The target was nucleoside 2-deoxyribosyltransferase.

Target sequence: MMKFYIAGPVSGQPNHNAEAFKSVADQITDSGNAALYTSLLPKGMSEPEYMKFAHAMLEVCDVVVLLPRWSMSEGATAEFHWAVKLGKKIVRQEHLPLIFRHWHKRDILLQEATQEVLGMVSGSRLNRQTSSVSHTNV

Starting nanobody, numbered sequentially along its chain: DVQLVESGGGLVQPGGSLRLSCAASESIFSKGAMAWYRQGPGEQRELVAVIFSEGSTDYADSVKGRFTISRDNAKNMVYLLMSNLRPEDTAVYYCNRLFYDPWGQGTQVTVSS

A model of the two together, with the target as the first chain:
Amino acid sequence: MMKFYIAGPVSGQPNHNAEAFKSVADQITDSGNAALYTSLLPKGMSEPEYMKFAHAMLEVCDVVVLLPRWSMSEGATAEFHWAVKLGKKIVRQEHLPLIFRHWHKRDILLQEATQEVLGMVSGSRLNRQTSSVSHTNV
Amino acid sequence: DVQLVESGGGLVQPGGSLRLSCAASESIFSKGAMAWYRQGPGEQRELVAVIFSEGSTDYADSVKGRFTISRDNAKNMVYLLMSNLRPEDTAVYYCNRLFYDPWGQGTQVTVSS
Repeated sequence: MMKFYIAGPVSGQPNHNAEAFKSVADQITDSGNAALYTSLLPKGMSEPEYMKFAHAMLEVCDVVVLLPRWSMSEGATAEFHWAVKLGKKIVRQEHLPLIFRHWHKRDILLQEATQEVLGMVSGSRLNRQTSSVSHTNV
Repeated sequence: DVQLVESGGGLVQPGGSLRLSCAASESIFSKGAMAWYRQGPGEQRELVAVIFSEGSTDYADSVKGRFTISRDNAKNMVYLLMSNLRPEDTAVYYCNRLFYDPWGQGTQVTVSS
């Protein structure tokens, strides 16, 4: 059993994006693994208190799962960078079905999926630097 | 700068065979597992076959025993040999490195009498 932390946009989403989190959490639990995400927590806490719980979930998880548009969320982006610093495996949610179907290859698949996420982020920043030499970014 | 070019599709009768080819840049081909996917009308893209960097393979249940994935490291090519084709195999077929975002145009396979 592995622990998967789900990171994605909450603020500014219909119903705090609960349907998206639940859909991914169900895939994880159906595969025999544990799903961790902050909307499991009681409502009414302060932002610093939620951050303490999120940090603990990130530290104990084996894998971080990125929801669509995670890079447009300040919270999910912070969690991504923290996960990188902690050396976690990081995957996009759309790749979970393939990973679970070939679970006997999970070490290779998680490593390859993580490298693709890291390359995508670095390539995006590098491409934006190249594009900022053009006038298209204004 | 990554390019993927699929070819070899066409119209074939049920029970027939086709061999699909995929040319990939050296950077795609040398870095990881390669796969064939397909997308039928109104369906999501699904994995059909995968070949890992160490040479092991796996297949969707619907194609096991009928399809064979292979790679030619010297030519940076991936192949899908499809045998005993059925109408439900009709789809656009794509190759890619696992988990990689950019997709080629794909190659259409149509199985019809």

All structures and binding outcomes described here were computed rather than measured.

## Variant 1: F52E and R97V

Together, F52E and R97V made the modelled interaction much weaker than in the starting design, which remained the parent. Binder Phe52 in CDR2 had rested against target Lys105 and Leu109, and binder Arg97 in CDR3 had formed a salt bridge with target Glu116. The variant could not be placed reliably on the target. Loss of the aromatic surface, the charge pair or both may have been responsible.

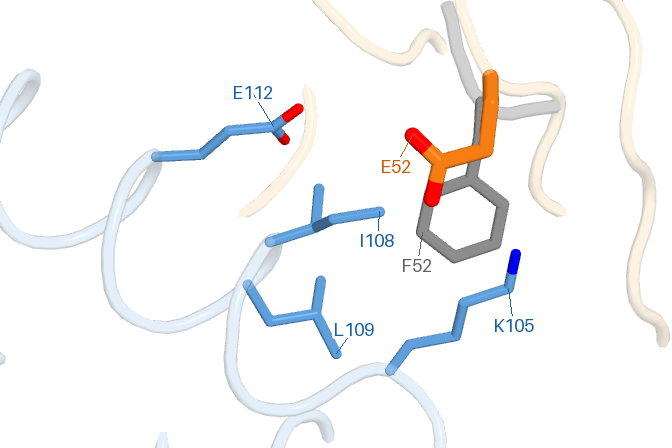
F52E is overlaid on the parent's pose near target Lys105 and Leu109, with the old side chain gray, the new one orange and target residues blue. The close-ups each come from a single predicted structure, whose polar contacts are dashed; the description keeps to bonds found in a majority of the models.

## Variant 2: E54D

The CDR2 edit E54D came out ahead in the prediction and was carried forward. Asp54 kept the salt bridge to target Lys105 and added contact with target Ile108, although binder framework Leu47 no longer touched target Leu98. The shorter side chain may have fitted this surface more closely while supplying the same charge.

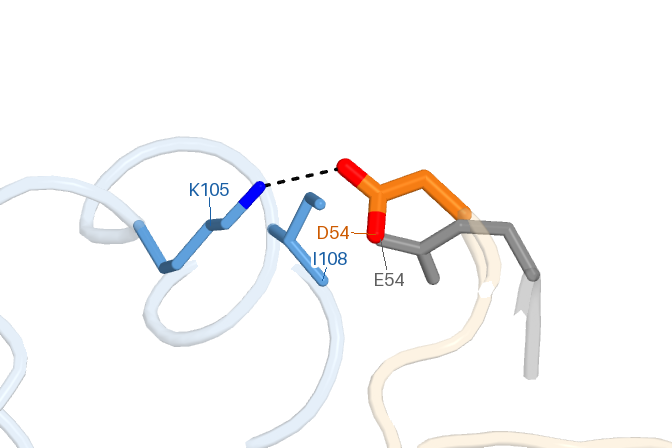
E54D is shown with target Lys105 and Ile108.

## Variant 3: S53R

With S53R, predicted binding was essentially unchanged, and the parent was retained. Ser53 in CDR2 had hydrogen-bonded to target Glu112, whereas arginine only grazed that residue. Placing an opposite charge nearby was not enough to produce a salt bridge.

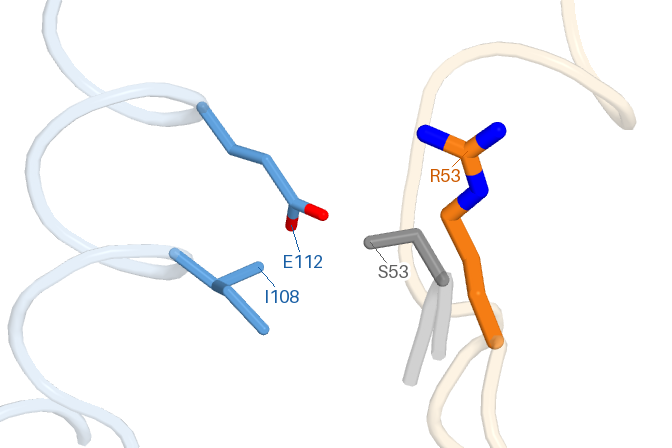
S53R is shown with target Ile108 and Glu112.

## Variant 4: A33K and Y100H

The modelled interface improved with A33K and Y100H, and this variant became the parent. In CDR1, Lys33 formed a salt bridge with target Glu112, where alanine had offered a backbone hydrogen bond. In CDR3, His100 kept the tyrosine's contact with target Glu116 and also reached target Met120.

The binder shifted, bringing its framework Tyr37 into a hydrogen bond with target His95 and its Gln44 against target Pro68. Meanwhile, binder Phe52 left target Lys105 and Leu109, and binder Asp54 lost its salt bridge. The gain could not be assigned to either edit alone.

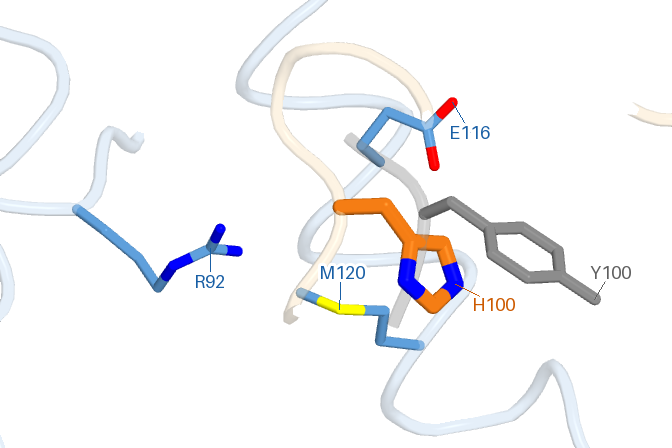
Y100H is shown with target Arg92, Glu116 and Met120, with the old binder overlaid on the new pose.

## Variant 5: D58T

D58T was predicted to diminish binding sharply and was discarded. In the parent, Asp58 in CDR2 formed a salt bridge with target Arg101, hydrogen-bonded to target His102 and lay against target Leu98. With threonine, no dependable binding arrangement emerged. A neutral, branched side chain probably could not replace the carboxylate beside these polar partners.

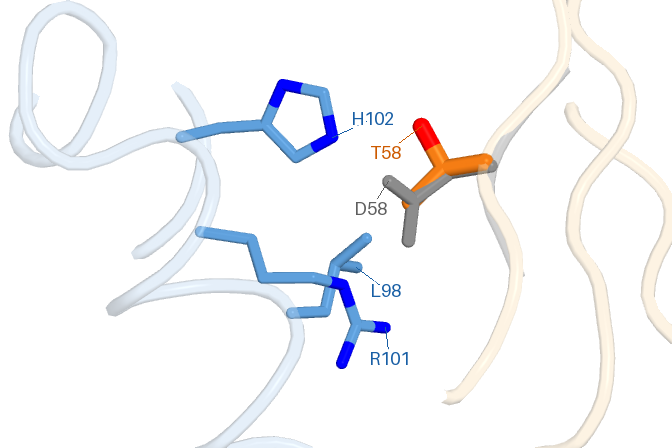
D58T is overlaid on the parent's pose beside target Leu98, Arg101 and His102.

## Variant 6: D58G and Y59T

Combining D58G with Y59T left the variant far behind the parent in the prediction. Its position on the target was uncertain. Glycine removed the side chain that had engaged target Arg101 and His102, a likely cost given the D58T result. Binder Tyr59 had bonded to target Arg101 through its backbone, so that contact did not reveal what its side chain contributed.

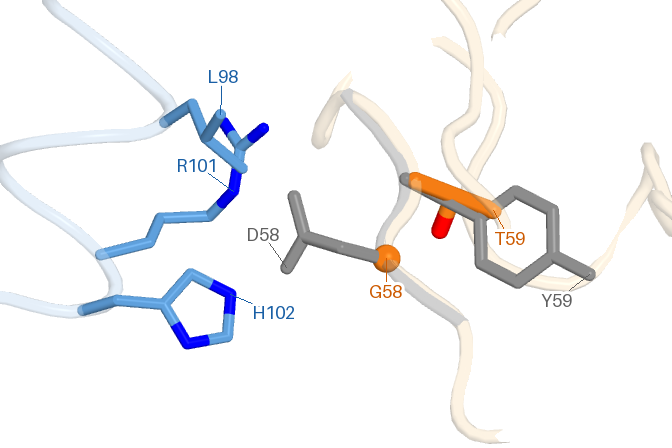
D58G and Y59T are overlaid on the parent's pose near target Leu98, Arg101 and His102.

## Variant 7: D58L and F99M

The modelled interface deteriorated severely with D58L and F99M. In the parent, Phe99 in CDR3 nestled among target His95, Leu98, Leu109, Glu112, Ala113 and Glu116, while its backbone hydrogen-bonded to target Arg92. Methionine kept the hydrophobic character but lacked the flat ring, and leucine removed the charge at binder position 58. Either could have mattered, and the complex was too uncertain to define new contacts.

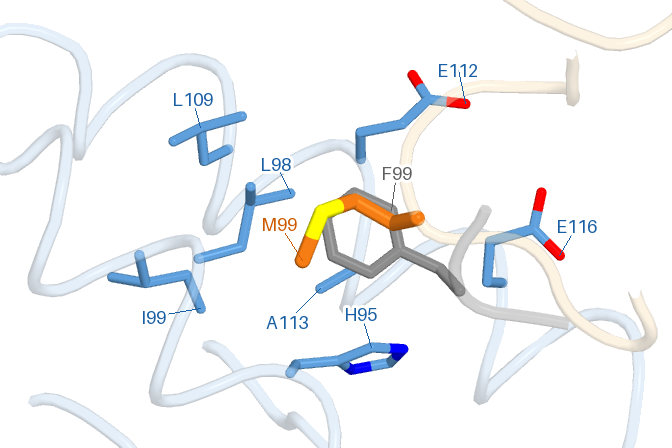
F99M is shown among target residues including His95, Leu98, Leu109 and Ala113.

## Variant 8: F99V

On its own, F99V made the modelled interaction far weaker. No reliable placement was found. This variant isolated the importance of binder Phe99: valine, although hydrophobic, was probably too short to span the helical surface from target His95 and Leu98 to Leu109 and Ala113.

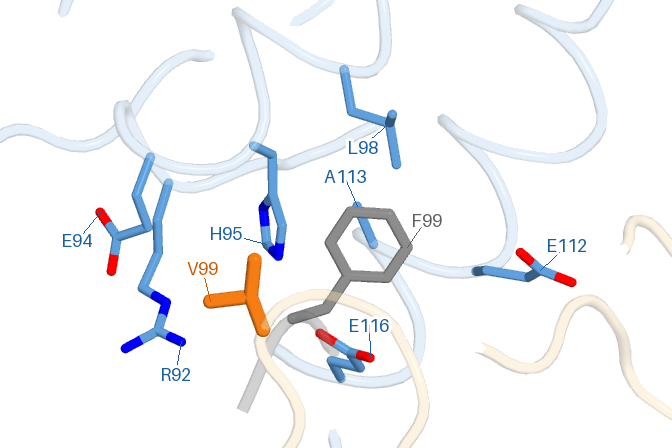
F99V is shown with target residues including Arg92, His95, Leu98 and Ala113.

## Variant 9: D58E and Y59S

The pair D58E and Y59S came out far behind in the prediction. The parent's bonds to target Arg101 and His102 could not be traced because the binding geometry was unresolved. Glutamate preserved the charge at binder position 58, but its extra length may have misplaced the carboxylate. Removal of the binder's Tyr59 ring was another possible cause.

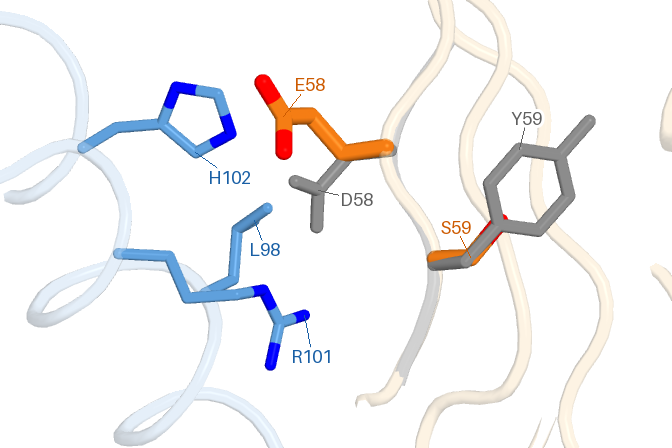
D58E and Y59S are overlaid on the parent's pose beside target Leu98, Arg101 and His102.

## Variant 10: F99L

F99L was predicted to diminish binding greatly, and it left the binder without a well-defined position. Leucine is closer to phenylalanine in size than valine is, yet it also failed to substitute. The site around target His95, Leu98 and Leu109 therefore appeared to favor the ring's breadth and flatness over hydrophobicity alone.

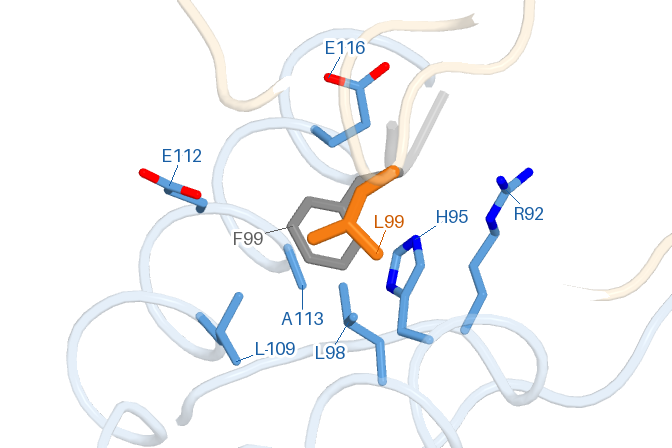
F99L is shown with target residues including His95, Leu98, Leu109 and Ala113.

## Variant 11: Y59F and F99I

With Y59F and F99I, the modelled interface deteriorated markedly. No trustworthy complex was obtained. Y59F removed only a hydroxyl and could in principle have preserved the backbone bond to target Arg101. Loss of the binder's Phe99 ring was the likelier cause, given the valine and leucine results, although the edits were not separated.

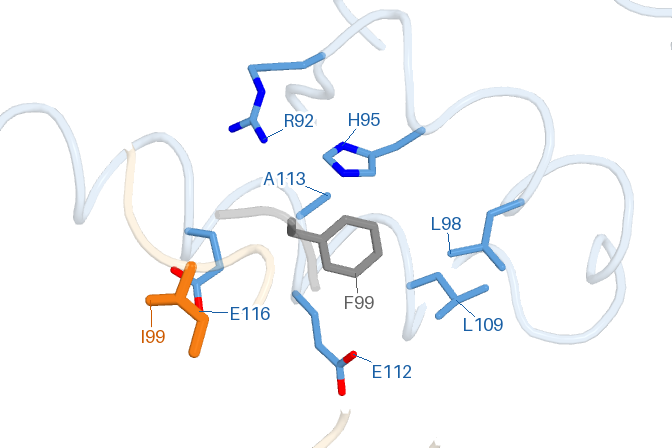
F99I is overlaid on the parent's pose among target residues including His95, Leu98 and Leu109.

## Variant 12: R97H and F99W

R97H with F99W gave a much weaker modelled interaction. The binder's orientation was left in doubt. Histidine, shorter than arginine and mostly neutral, was unlikely to maintain the salt bridge to target Glu116. Tryptophan may have been too large for the phenylalanine site, but the accompanying edit prevented a firm conclusion.

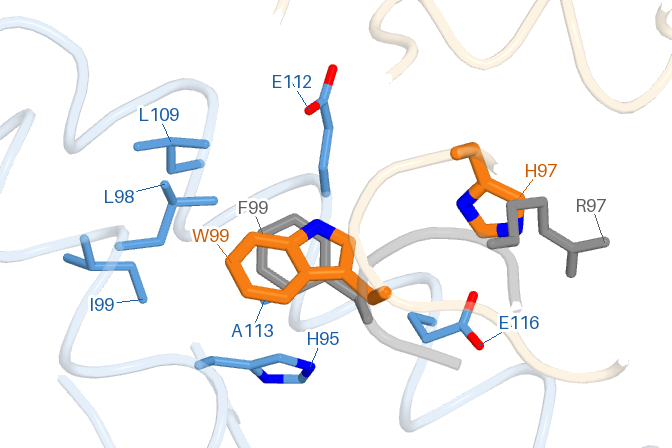
F99W and R97H are shown with target residues including His95, Leu109 and Glu116.

## Variant 13: V50I and R97S

The prediction put V50I with R97S far behind the parent and gave no convincing fit to the target. Serine could not reproduce the charge pair between binder Arg97 and target Glu116, while isoleucine added bulk where binder Val50 had met target Leu98. The result was consistent with a need for Arg97 without isolating it.

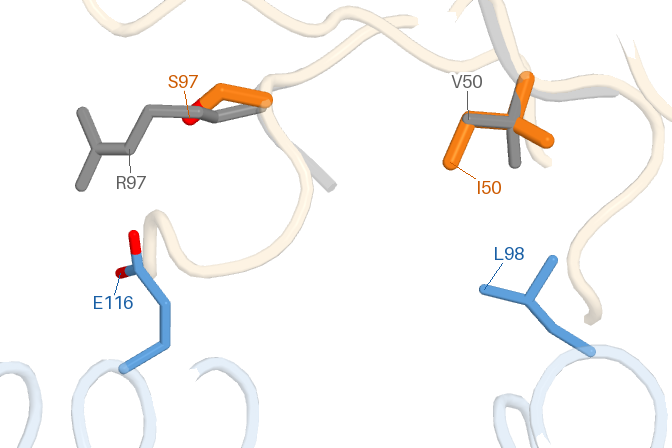
V50I and R97S are overlaid on the parent's pose near target Leu98 and Glu116.

## Variant 14: L98I

The CDR3 edit L98I made the modelled interaction much weaker. Like the leucine it replaced, binder Ile98 touched target Leu98, but the binder moved. Its Lys33 and Phe52 gained contact with target Ile108 and Lys105, respectively, while its Tyr37 and Gln44 left target His95 and Pro68. Branching nearer the backbone may have disturbed CDR3, although the contacts did not explain so large a loss.

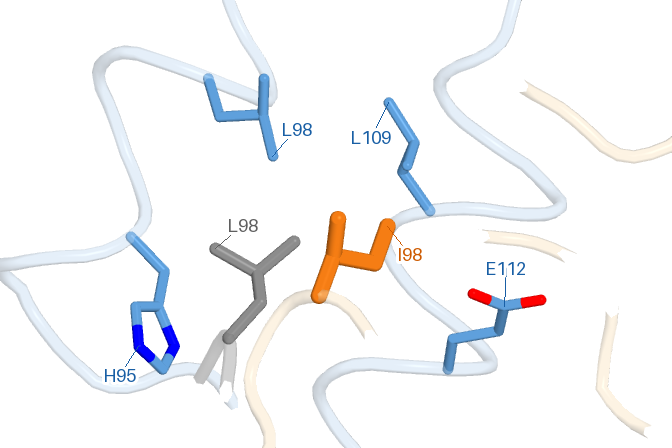
Binder edit L98I is shown with target His95, Leu98, Leu109 and Glu112.

## Variant 15: F99I and D101S

F99I and D101S together were predicted to diminish binding severely. Binder Asp101 had formed a salt bridge with target Arg92 and touched target Met120, though it also lay near the like charge of target Glu94. Any relief of that repulsion was apparently outweighed by removing the salt bridge, the binder's Phe99 ring or both. Where the variant would sit remained unclear.

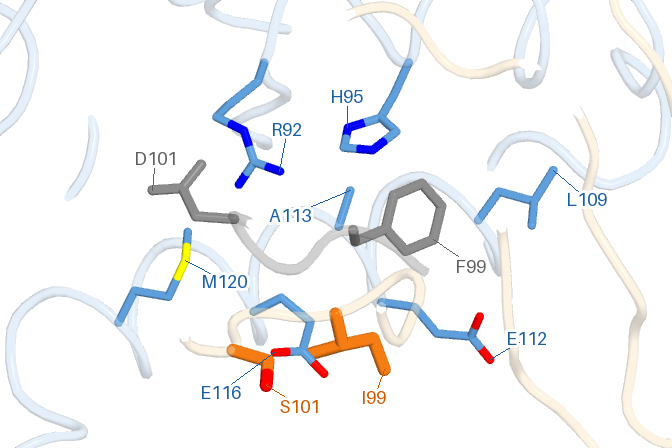
F99I and D101S are overlaid on the parent's pose near target residues including Arg92, His95 and Met120.

## Variant 16: L98W and F99D

The variant carrying L98W and F99D came out behind in the prediction and was not kept. The binder adopted a different pose, in which its Trp98 contacted target His95, Leu98, Ile99, Leu109 and Ala113 and hydrogen-bonded to target Glu116. Binder Asp99 merely brushed target Leu98. Tryptophan thus took over much of the former phenylalanine site, which may explain why the loss was smaller than with other Phe99 replacements.

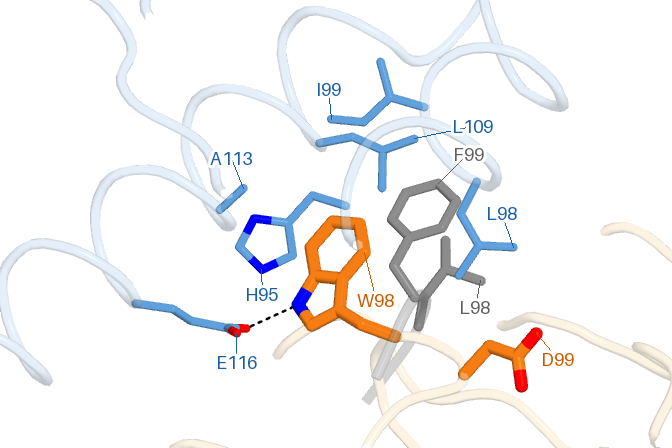
F99D and L98W are shown near target His95, Leu109 and Glu116, with the old binder overlaid on the new pose.

## Variant 17: K33S and T57I

K33S and T57I were predicted to boost binding, and both were kept. Binder Ser33 replaced the lysine's salt bridge to target Glu112 with backbone and side-chain hydrogen bonds. Binder position 57 made no persistent target contact as either threonine or isoleucine.

The pose shifted, returning binder Phe52 to target Lys105 and Leu109 and restoring the hydrogen bond from binder Ser53 to target Glu112. The contacts of binder Tyr37 and Gln44 were lost. The smaller serine may have let CDR2 settle back against the target, but an indirect contribution from T57I could not be excluded.

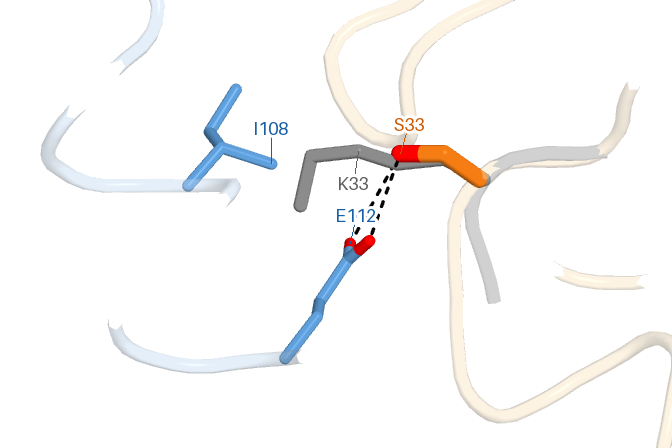
K33S is shown with target Ile108 and Glu112, with the old binder overlaid on the new pose.

## Final design and target preferences

Variant 17 was the best design overall. It carried A33S, E54D, T57I and Y100H relative to the starting nanobody and came out far ahead of it in the prediction, with a confidently modelled interface.

Final sequence: DVQLVESGGGLVQPGGSLRLSCAASESIFSKGSMAWYRQGPGEQRELVAVIFSDGSIDYADSVKGRFTISRDNAKNMVYLLMSNLRPEDTAVYYCNRLFHDPWGQGTQVTVSS

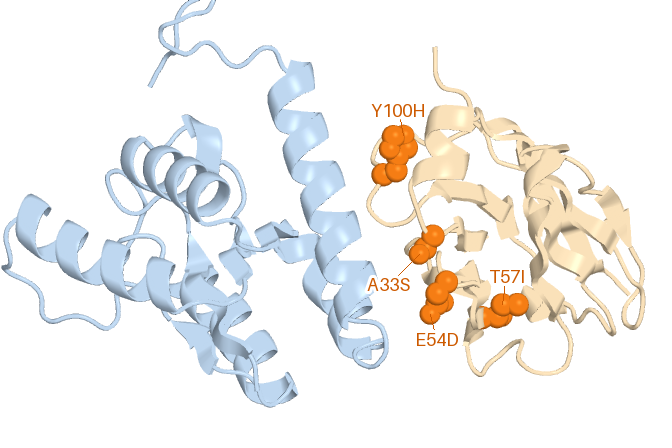
The final complex is shown with the target pale blue, the binder pale orange and side chains that differ from the start as orange spheres.

The predictions favored phenylalanine at binder position 99, set against the helical surface formed by target His95, Leu98, Ile99, Leu109 and Ala113, with leucine beside it at binder position 98. Complementary charges flanked this core: binder Arg97 paired with target Glu116, and binder Asp101 with target Arg92. Both were edited only in combination, so their individual importance was less certain. Binder His100 added a hydrogen bond to target Glu116.

Outside CDR3, the predictions favored mainly short polar side chains. Binder Asp58 engaged target His102, binder Asp54 and Ser56 engaged target Lys105, and binder Ser33 and Ser53 bonded to target Glu112. Binder Phe52 supplied aromatic contact with target His102, Lys105 and Leu109.

The predictions argued against aliphatic replacements for binder Phe99, against replacing binder Asp58 and, more tentatively, against removing the CDR3 salt bridges. Chemical similarity offered little protection at the core, where even F99L and L98I greatly weakened the modelled interaction.